The target is a bacterial DUF2267 domain-containing protein.

Target sequence: MAMHVAAFEKTIEKSNAWIRELMQDLEWNDPQRAYRALRVVLHALRDHLPLGETAQLGAQLPMLLRGLYFEGWRPADRLAKERHEADFLLRVAEYFDNDSELETVGDLSRMVSAVFRILSRHVSRGEIADIVHLLPRELREYWA

Starting antibody Fv, numbered sequentially along each chain: VH: EVQLVQSGPELKKPGASVKVSCKASGYTSTLYKMNWVRQAPGQGLEWMGWIFVAMGRPTYADDFKGRFVFSLDTSVSTAYLQISSLKAEDTAVYYCERMQKNSNWGQGTLVTVSS VL: DIQVTQSPSSLSASVGDRVTITCITSTDIDVRINWYQQKPGKVPKLLISGDNKLQPGVPSRFSGSGSGTDFTLTISSLQPEDVATYYCLQKYELLSTFGQGTKVEIK

Co-folded model of the target and the binder:
């Protein structure tokens, strides 16, 4: 604990700021729950984007969240063939099976939209526009 | 209080079809998965797959792709498991299970396939 | 597709003994384990959900732990009512797989 790397401290600080923004937007009090939401939505988004756009979005994330975003990524996986809204929501819902406060599709959609709003605040407007254009129509509404 | 009530036992011949129902009561939430689990006599639990109730989208374990079909009738809050071209090896208790806030299991439906 | 190995297949222990049941998962990334209890003639009951969360109404003598691919259900002091078959369920992405089960008996 005597070693300090400024870049590591800074990325922790920036990553925690994103978590606090998400908690504020969702009115949640549990940072671990917000972390899970950010993680699963970023992974679902990563898997719904073309390879190049996935990489471009990753380049604009805080360093720690970029690592999180790429963790377990399998870009050649054939599961990417059919990417509809239902497949996206299924991925996210799977990690919230026992969550007592996500009871409706509307709750789930609100959570996903909150993460997308965090991205819109921190990622360049051009990159967000590219992402929105590349997504299935039903998912584009989540970026409003 | 969520309850899952399944249809009664079935006795079928090889080659026939069966449709097991699982009626959910005591709630109105649409954000949940209805899992289907099989247990042959004297055997362990076997996960068959699930259906995402909000979207009506099934996912099947590899061994259950084909003759097994999950469906929903949301107007009566009922999930269905249909098994076609029944074989003797399909003899088992079939459970529905809802996993949302809590795990709720149906009572099980014994399907017996014999000639 | 995904595989999980549960051990032992059966065990016999005295009342008060510490009992340990193990599941080995196919991956250590984004895998979650649920633990179920099934008493003879009864429907299964969820004891512990992912993140080792003890379910409401489940005695505190039950606990879950995990490291890498090794996940463990522990009964700290076996009671007569704990005679059952125990199953782990590996959850990975959209798929799940039950272990083969562990039958627990009293000596």
């Amino acid at each position: 604990m005597a070693m300090h790397v400024a870049a590591f401290e800074k990325t922790i600080e920036k990553s925690n700021a994103w978590i606090r923004e998400l908690m504020q937007d969702l009115e949640w009090n549990d940072p671990q729950r917000a972390y899970r939401a950010l993680r699963v939505v970023l992974h679902a988004l990563r898997d719904h984007l073309p390879l190049g756009e996935t990489a471009q979005l990753g380049a604009q994330l805080p360093m720690l969240l970029r690592g999180l975003y790429f963790e377990g990524w399998r870009p050649a996986d054939r599961l990417a063939k059919e990417r509809h809204e239902a497949d996206f929501l299924l991925r996210v819902a799977e990690y919230f099976d026992n969550d007592s406060e996500l009871e409706t599709v509307g709750d789930l959609s609100r959570m996903v939209s909150a993460v997308f709003r965090i991205l819109s605040r921190h990622v360049s407007r051009g990159e967000i526009a590219d992402i929105v254009h590349l997504l299935p129509r039903e998912l584009r509404e989540y970026w409003a | 209080e969520v309850q899952l009530v399944q249809s009664g036992p079935e006795l079928k011949k090889p080659g026939a079809s069966v449709k097991v129902s699982c009626k959910a009561s005591g709630y109105t939430s649409t954000l949940y998965k209805m899992n289907w689990v099989r247990q042959a006599p004297g055997q362990g639990l076997e996960w068959m797959g699930w259906i995402f109730v909000a979207m009506g989208r099934p996912t099947y374990a590899d061994d259950f792709k084909g003759r097994f079909v999950f469906s929903l009738d949301t107007s009566v809050s009922t999930a269905y498991l249909q098994i076609s071209s029944l074989k003797a090896e399909d003899t088992a208790v079939y459970y529905c299970e809802r996993m949302q806030k809590n795990s709720n299991w149906g009572q099980g439906t014994l399907v017996t396939v014999s000639s | 597709d995904i595989q999980v190995t549960q051990s032992p297949s059966s065990l016999s222990a005295s009342v008060g003994d510490r009992v340990t049941i193990t599941c080995i998962t196919s991956t250590d990334i984004d895998v979650r384990i649920n633990w179920y209890q099934q008493k003879p003639g009864k429907v299964p009951k969820l004891l512990i959900s992912g993140d080792n969360k003890l379910q409401p109404g489940v005695p505190s003598r039950f606990s879950g732990s995990g490291s890498g691919t090794d996940f463990t259900l522990t009964i700290s002091s076996l009671q007569p009512e704990d005679v059952a078959t125990y199953y782990c369920l590996q959850k990975y992405e959209l798929l799940s797989t039950f272990g083969q089960g562990t039958k627990v008996e009293i000596k």

All structures and binding effects described here are computed predictions, not measurements.

## Trial 1

VH p.Ser29Gly replaces a serine hydrogen-bonded to the backbone of target Glu103, and VL p.Asp30Tyr an aspartate salt-bridged to target Arg39. The variant ranks lower than the baseline, which is the starting design. The glycine makes no lasting contact, while the tyrosine lies against target Arg39, Glu71 and Gly72. That packing probably cannot repay the lost polar bonds.

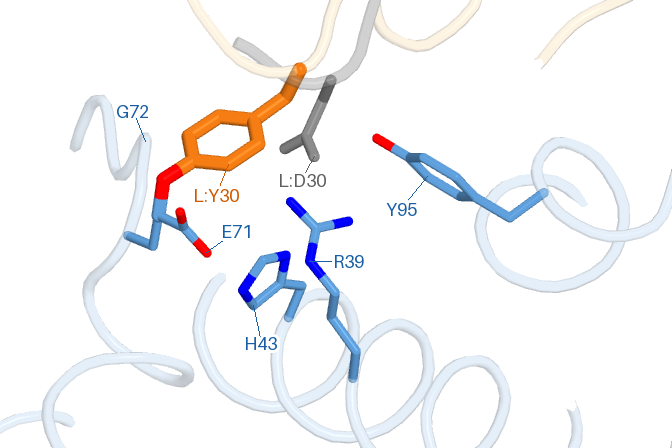
VL p.Asp30Tyr near target Arg39, Glu71 and Gly72, with the old side chain gray, the new one orange and target residues blue. Here and below, any dashes link polar atoms that lie close in one sampled model; the discussion ignores those that don't recur across predictions.

## Trial 2

VH p.Arg57Tyr and VL p.Asp30Glu alter residues salt-bridged to target Asp87 and Arg39, respectively. Together they rank lower. The tyrosine rests on target Ala86, and the glutamate finds no stable partner in this variant. Both bridges disappear, as does one between VH Lys33 and target Asp97, so weaker charge pairing is a plausible cause.

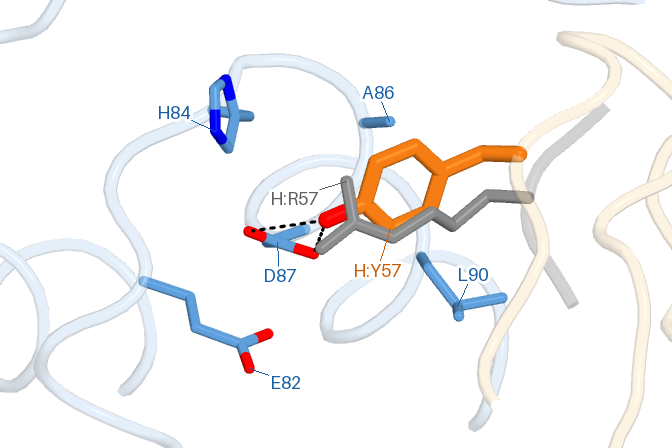
VH p.Arg57Tyr near target Ala86 and Asp87.

## Trial 3

VH p.Lys33Ile removes salt bridges to target Glu94 and Asp97, while VH p.Gln100Asn shortens a residue hydrogen-bonded to the backbone of target Leu102. This pair ranks far lower, and its placement on the target is uncertain. Isoleucine may fit poorly, or asparagine may fall short of the backbone; the effects cannot be separated.

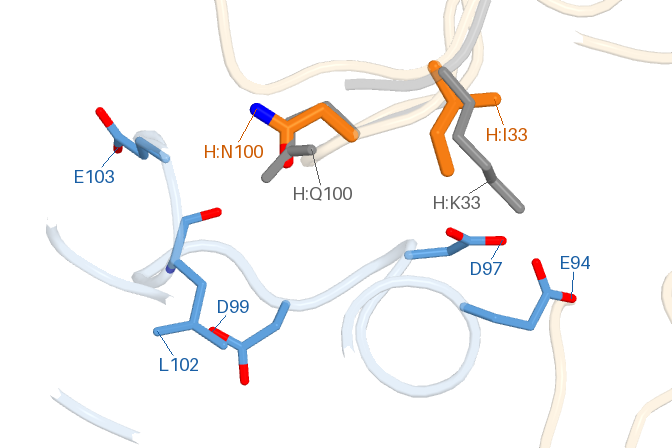
VH p.Lys33Ile and p.Gln100Asn overlaid on the baseline pose, near target Glu94, Asp97 and Leu102.

## Trial 4

VH p.Phe52Thr replaces a ring lying against target Leu90 and Ala93, and VL p.Ile29Val trims a residue that only grazes target Gly72. The design ranks far lower and cannot be placed reliably. Losing the ring is the likelier cause, since a small polar threonine would cover little of that hydrophobic helical surface.

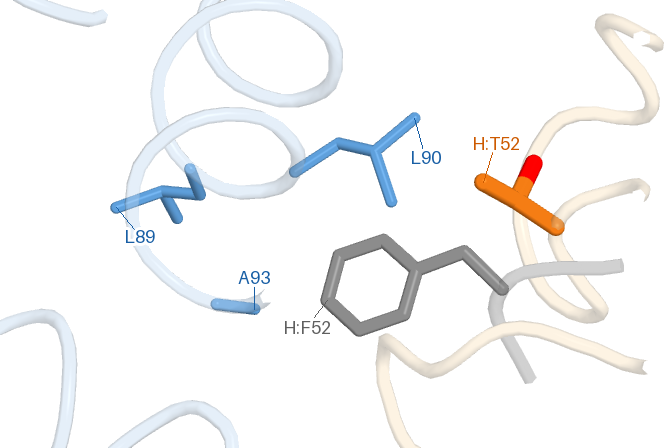
VH p.Phe52Thr near target Leu89, Leu90 and Ala93.

## Trial 5

VH p.Thr30Tyr enlarges a residue in marginal contact with target Glu103 and Val105. VH p.Gln100Phe replaces the glutamine bonded to the backbone of target Leu102. The result ranks lower. The tyrosine gains no consistent contact, and the phenylalanine leans on target Glu103. Its ring cannot hydrogen-bond to the loop's backbone, which may explain the decline.

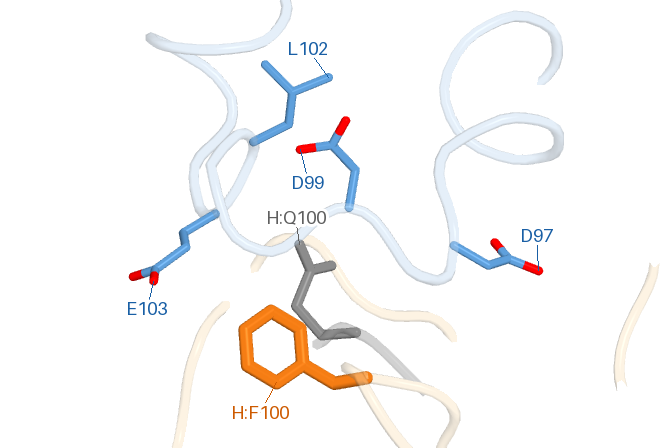
VH p.Gln100Phe near target Leu102 and Glu103.

## Trial 6

VH p.Gln100Lys again changes the backbone partner of target Leu102. VL p.Arg32Glu reverses the charge of an arginine that pairs with target Glu94 and lies against target Tyr95. The combination ranks far lower, with no dependable pose. Repulsion between the new glutamate and this acidic surface is plausible, although the lysine may contribute.

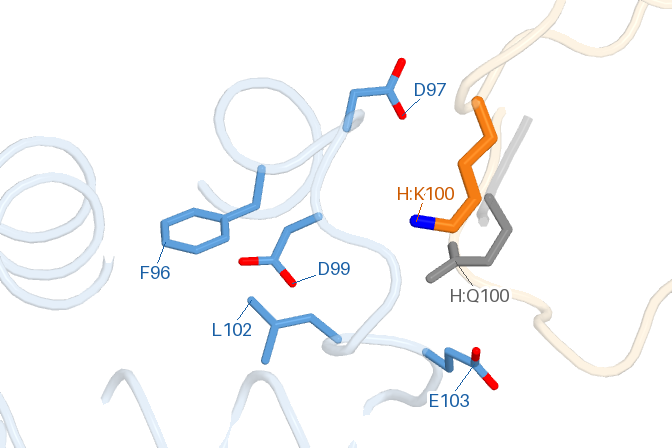
VH p.Gln100Lys near target Asp97, Asp99 and Leu102.

## Trial 7

VH p.Phe52Gly removes the ring covering target Leu90 and Ala93, and VL p.Arg32Lys substitutes another basic residue for the arginine contacting target Glu94 and Tyr95. They rank far lower, and the modelled arrangement is doubtful. Glycine would leave the hydrophobic patch bare, while lysine lacks arginine's flat guanidinium group; either change could be responsible.

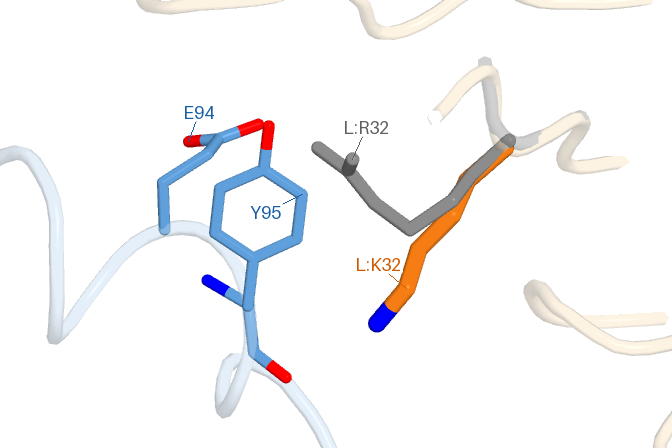
VL p.Arg32Lys overlaid on the baseline pose, near target Glu94 and Tyr95.

## Trial 8

VL p.Arg32Lys, beside target Glu94 and Tyr95, now accompanies VH p.Met55Leu, which replaces a methionine resting on target Ala86. Again the variant ranks far lower and lacks a trustworthy pose. The shared lysine mutation, although never tested alone, suggests that arginine's reach and hydrogen-bonding geometry matter beyond its positive charge.

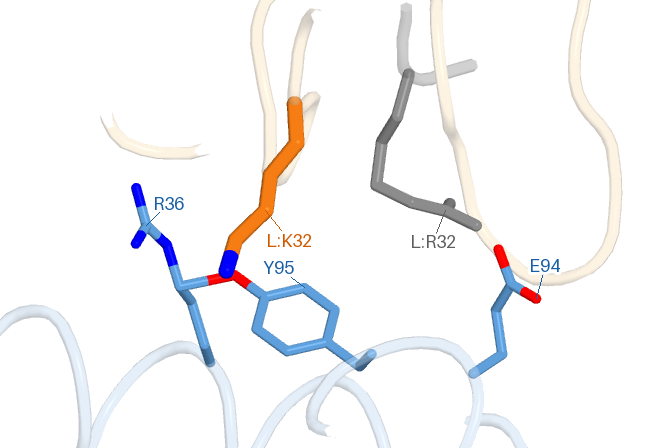
VL p.Arg32Lys near target Arg36, Glu94 and Tyr95.

## Trial 9

VL p.Ile29Ser changes the residue grazing target Gly72, and VL p.Asp30Ile the salt-bridge partner of target Arg39. This design ranks lower. The serine hydrogen-bonds to target Arg74, the isoleucine meets target Glu71, and VL Glu93 pairs with target Arg91. These gains seem outweighed by losing the Arg39 bridge and the one from VL Arg32 to target Glu94.

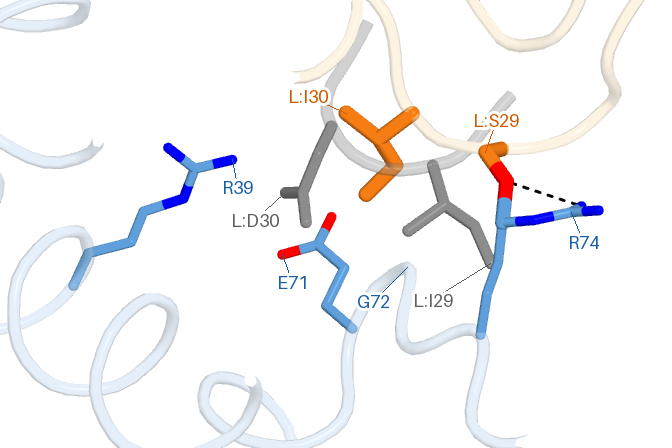
VL p.Ile29Ser and p.Asp30Ile near target Arg39, Glu71 and Arg74, with the old binder overlaid on the new pose.

## Trial 10

VH p.Lys33Ile, at the position bridging target Glu94 and Asp97, is combined with VL p.Glu93Gln, which neutralizes a residue just brushing target Glu94 and Tyr95. The pair ranks far lower, without a credible placement. Isoleucine is common to this trial and trial 3, making it the stronger suspect, but whether charge or shape is at fault is unclear.

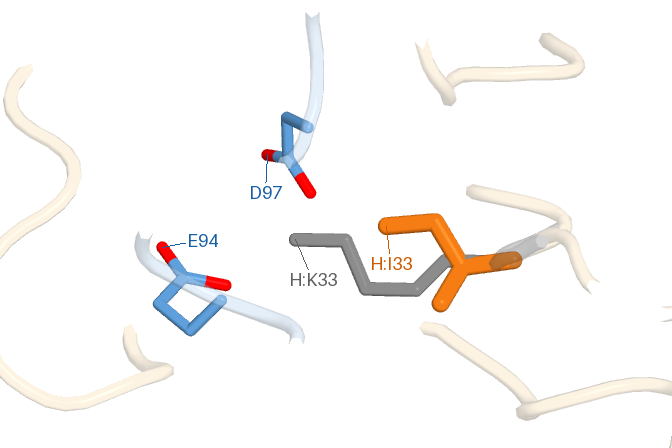
VH p.Lys33Ile overlaid on the baseline pose, near target Glu94 and Asp97.

## Trial 11

VH p.Leu31Val shortens a residue nestled against target Leu102, Glu103, Thr104 and Leu108. VH p.Lys33Leu replaces the lysine paired with target Glu94 and Asp97. The variant ranks higher and becomes the baseline, so both mutations carry forward.

The valine trades target Leu102 for Val105, and the leucine lies against target Glu94. VL Glu93 also gains a bridge to target Arg91, while approaching the like-charged target Asp47. Better packing may explain the gain, though neither mutation can be credited alone. The lysine's bridges are dispensable here, which suggests that isoleucine's difficulty is its shape.

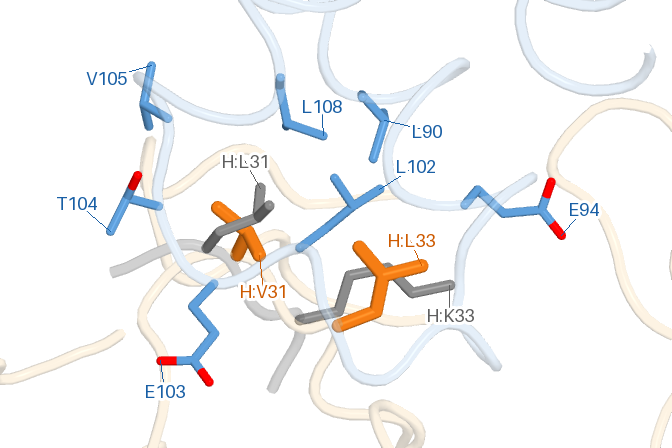
VH p.Leu31Val and p.Lys33Leu near target Glu94, Val105 and Leu108.

## Trial 12

VL p.Asp51Gln alters a residue with no persistent contact in the new baseline, and VL p.Lys91Arg one salt-bridged to target Asp97. This combination ranks far lower and yields no reliable pose. The bulkier arginine may not fit where lysine does, but the contacts leave the cause unresolved.

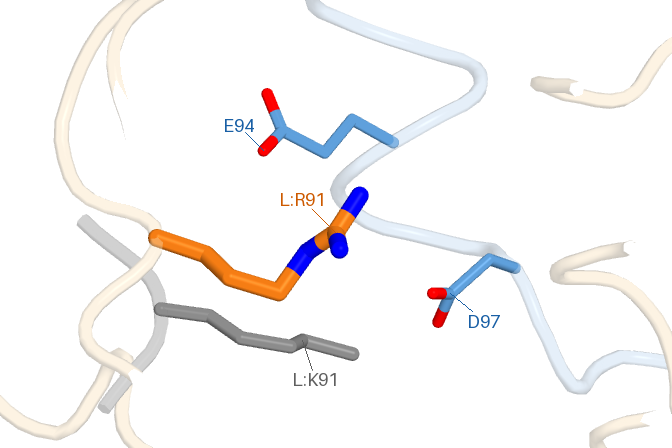
VL p.Lys91Arg near target Glu94 and Asp97.

## Trial 13

VL p.Arg32Asp puts an acid in place of the arginine contacting target Glu94 and Tyr95. VL p.Leu94Lys replaces a leucine set against target Arg91 and Glu94. The variant ranks far lower. The aspartate holds no contact, the lysine only skims target Glu94, and VL Glu93 switches from target Arg91 to Arg74. Both mutations loosen contact with the same helix, probably explaining the fall.

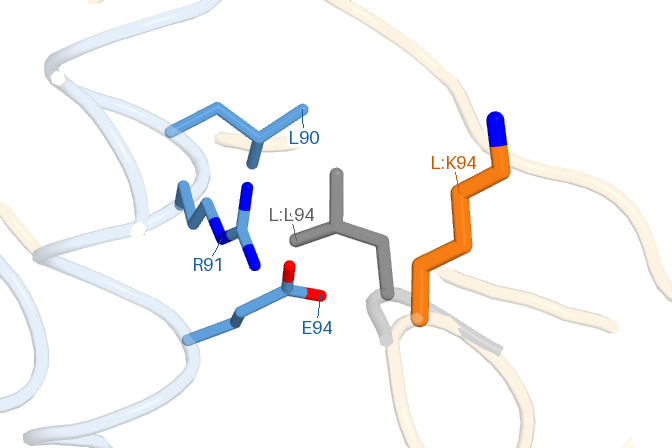
VL p.Leu94Lys near target Arg91 and Glu94.

## Trial 14

VH p.Tyr27Arg changes a residue with no regular target contact, while VH p.Phe52Val shrinks the ring now covering target Leu89, Leu90 and Ala93. The design ranks far lower, and its pose is uncertain. Alongside the threonine and glycine variants, this suggests that the patch needs bulk as well as hydrophobicity, although each variant carries a second mutation.

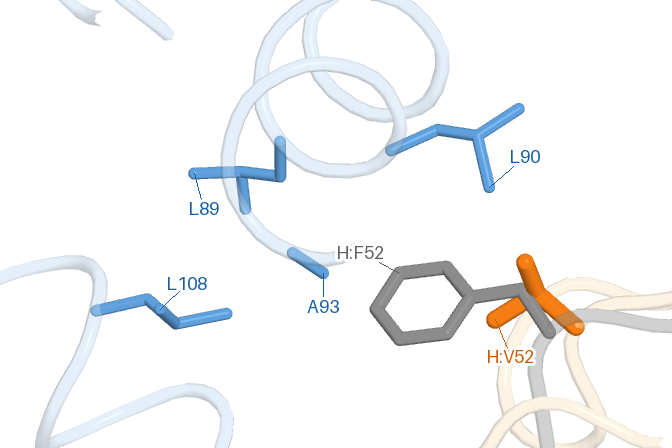
VH p.Phe52Val near target Leu89, Leu90 and Ala93.

## Trial 15

VH p.Leu33Val shortens the leucine against target Glu94, and VL p.Gly50Ala adds a methyl group where the binder brushes target Asn98. Together they rank lower. Neither new residue keeps a contact, and VL Lys53 approaches the like-charged target Arg36. Valine, like isoleucine, branches close to the backbone, a shape that may suit VH position 33 poorly.

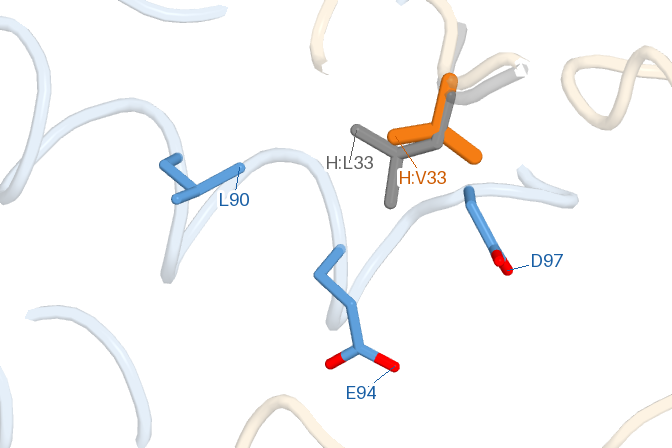
VH p.Leu33Val near target Leu90, Glu94 and Asp97.

## Trial 16

VH p.Gln100His replaces a glutamine now hydrogen-bonded to the backbone of target Asp99 and Leu102. VL p.Ile29Asp replaces an isoleucine resting on target Gly72. The pair ranks higher, and both mutations enter the baseline.

The histidine touches the target loop only lightly, and the aspartate sits against target Glu71 despite their like charges. These contacts do not explain the gain. A new backbone hydrogen bond between VH Lys101 and target Asp97 may reflect better seating of the binder's loop.

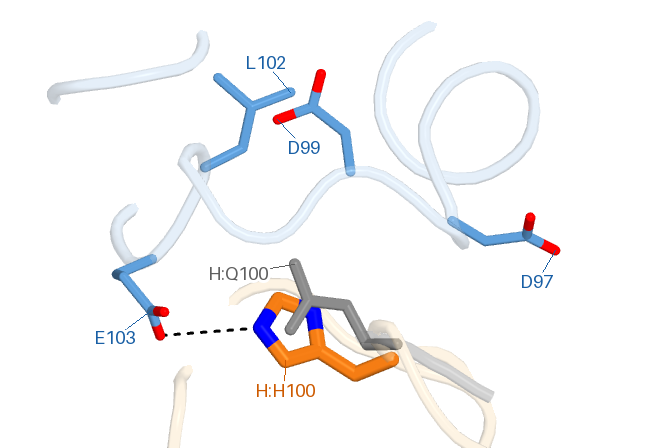
VH p.Gln100His near target Asp97, Asp99, Leu102 and Glu103.

## Trial 17

VH p.Lys101Gly removes a side chain lying against target Ser100, from a residue whose backbone bonds to target Asp97. VL p.Asp30Glu lengthens an acid that now pairs with target Arg39 and hydrogen-bonds to target Tyr95. The variant ranks higher, and both mutations are kept.

The glycine preserves the backbone bond, while VH His100 now meets target Ser100 and VL Arg32 gains a bridge to target Asp97. The glutamate retains the aspartate's partners and adds hydrogen bonds with target Tyr35 and, through backbone, Glu71. Its extra reach probably helps, but its lack of contact in trial 2 suggests that this depends on the surrounding residues.

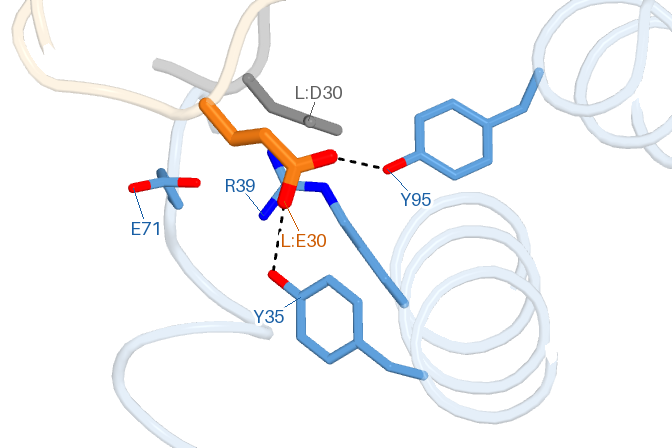
VL p.Asp30Glu near target Tyr35, Arg39, Glu71 and Tyr95.

## The resulting design

The best design comes from trial 17. It carries VH p.Leu31Val, p.Lys33Leu, p.Gln100His and p.Lys101Gly, with VL p.Ile29Asp and p.Asp30Glu. It ranks far higher than the starting design, and its interface is predicted with confidence.

Its sequence is: VH: EVQLVQSGPELKKPGASVKVSCKASGYTSTVYLMNWVRQAPGQGLEWMGWIFVAMGRPTYADDFKGRFVFSLDTSVSTAYLQISSLKAEDTAVYYCERMHGNSNWGQGTLVTVSS VL: DIQVTQSPSSLSASVGDRVTITCITSTDDEVRINWYQQKPGKVPKLLISGDNKLQPGVPSRFSGSGSGTDFTLTISSLQPEDVATYYCLQKYELLSTFGQGTKVEIK

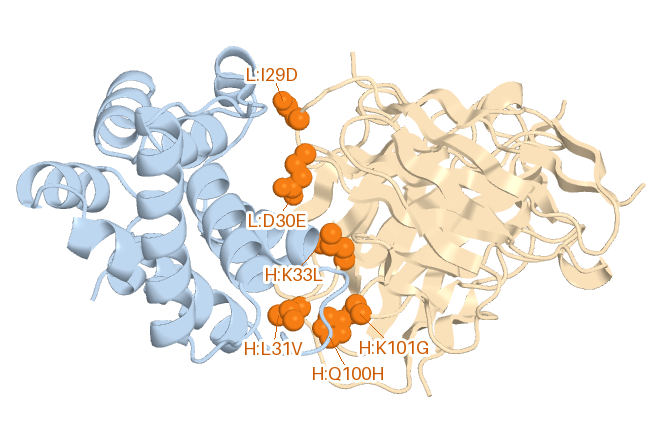
The final complex, with the target pale blue, the binder pale orange and side chains that differ from the start as orange spheres.

## What the predictions favor

Because every trial pairs mutations, these preferences are inferences. Along the target helix bearing Leu89, Leu90, Ala93 and Glu94, the predictions favor hydrophobic cover: a large ring at VH 52, supported by VH Trp50 and Met55, and leucines at VH 33 and VL 94. Nearby, valine at VH 31 fits against target Val105 and Leu108.

Around that packing, they favor complementary charges: VL Arg32 at target Glu94 and Asp97, VL Lys91 at target Asp97, and VH Arg57 at target Asp87. Acids face the basic sites, with VL Glu30 at target Arg39 and VL Glu93 at target Arg46 and Arg91. The target loop from Asp97 to Glu103 offers backbone hydrogen bonds, which the final model satisfies through VH Ser29, His100 and Gly101.

The changes to avoid are small residues at VH 52, isoleucine or valine at VH 33, loss of the acid at VL 30, and replacement of VL Arg32, even by lysine. Matching charge alone appears insufficient, since the side chain's length and shape must also suit the site.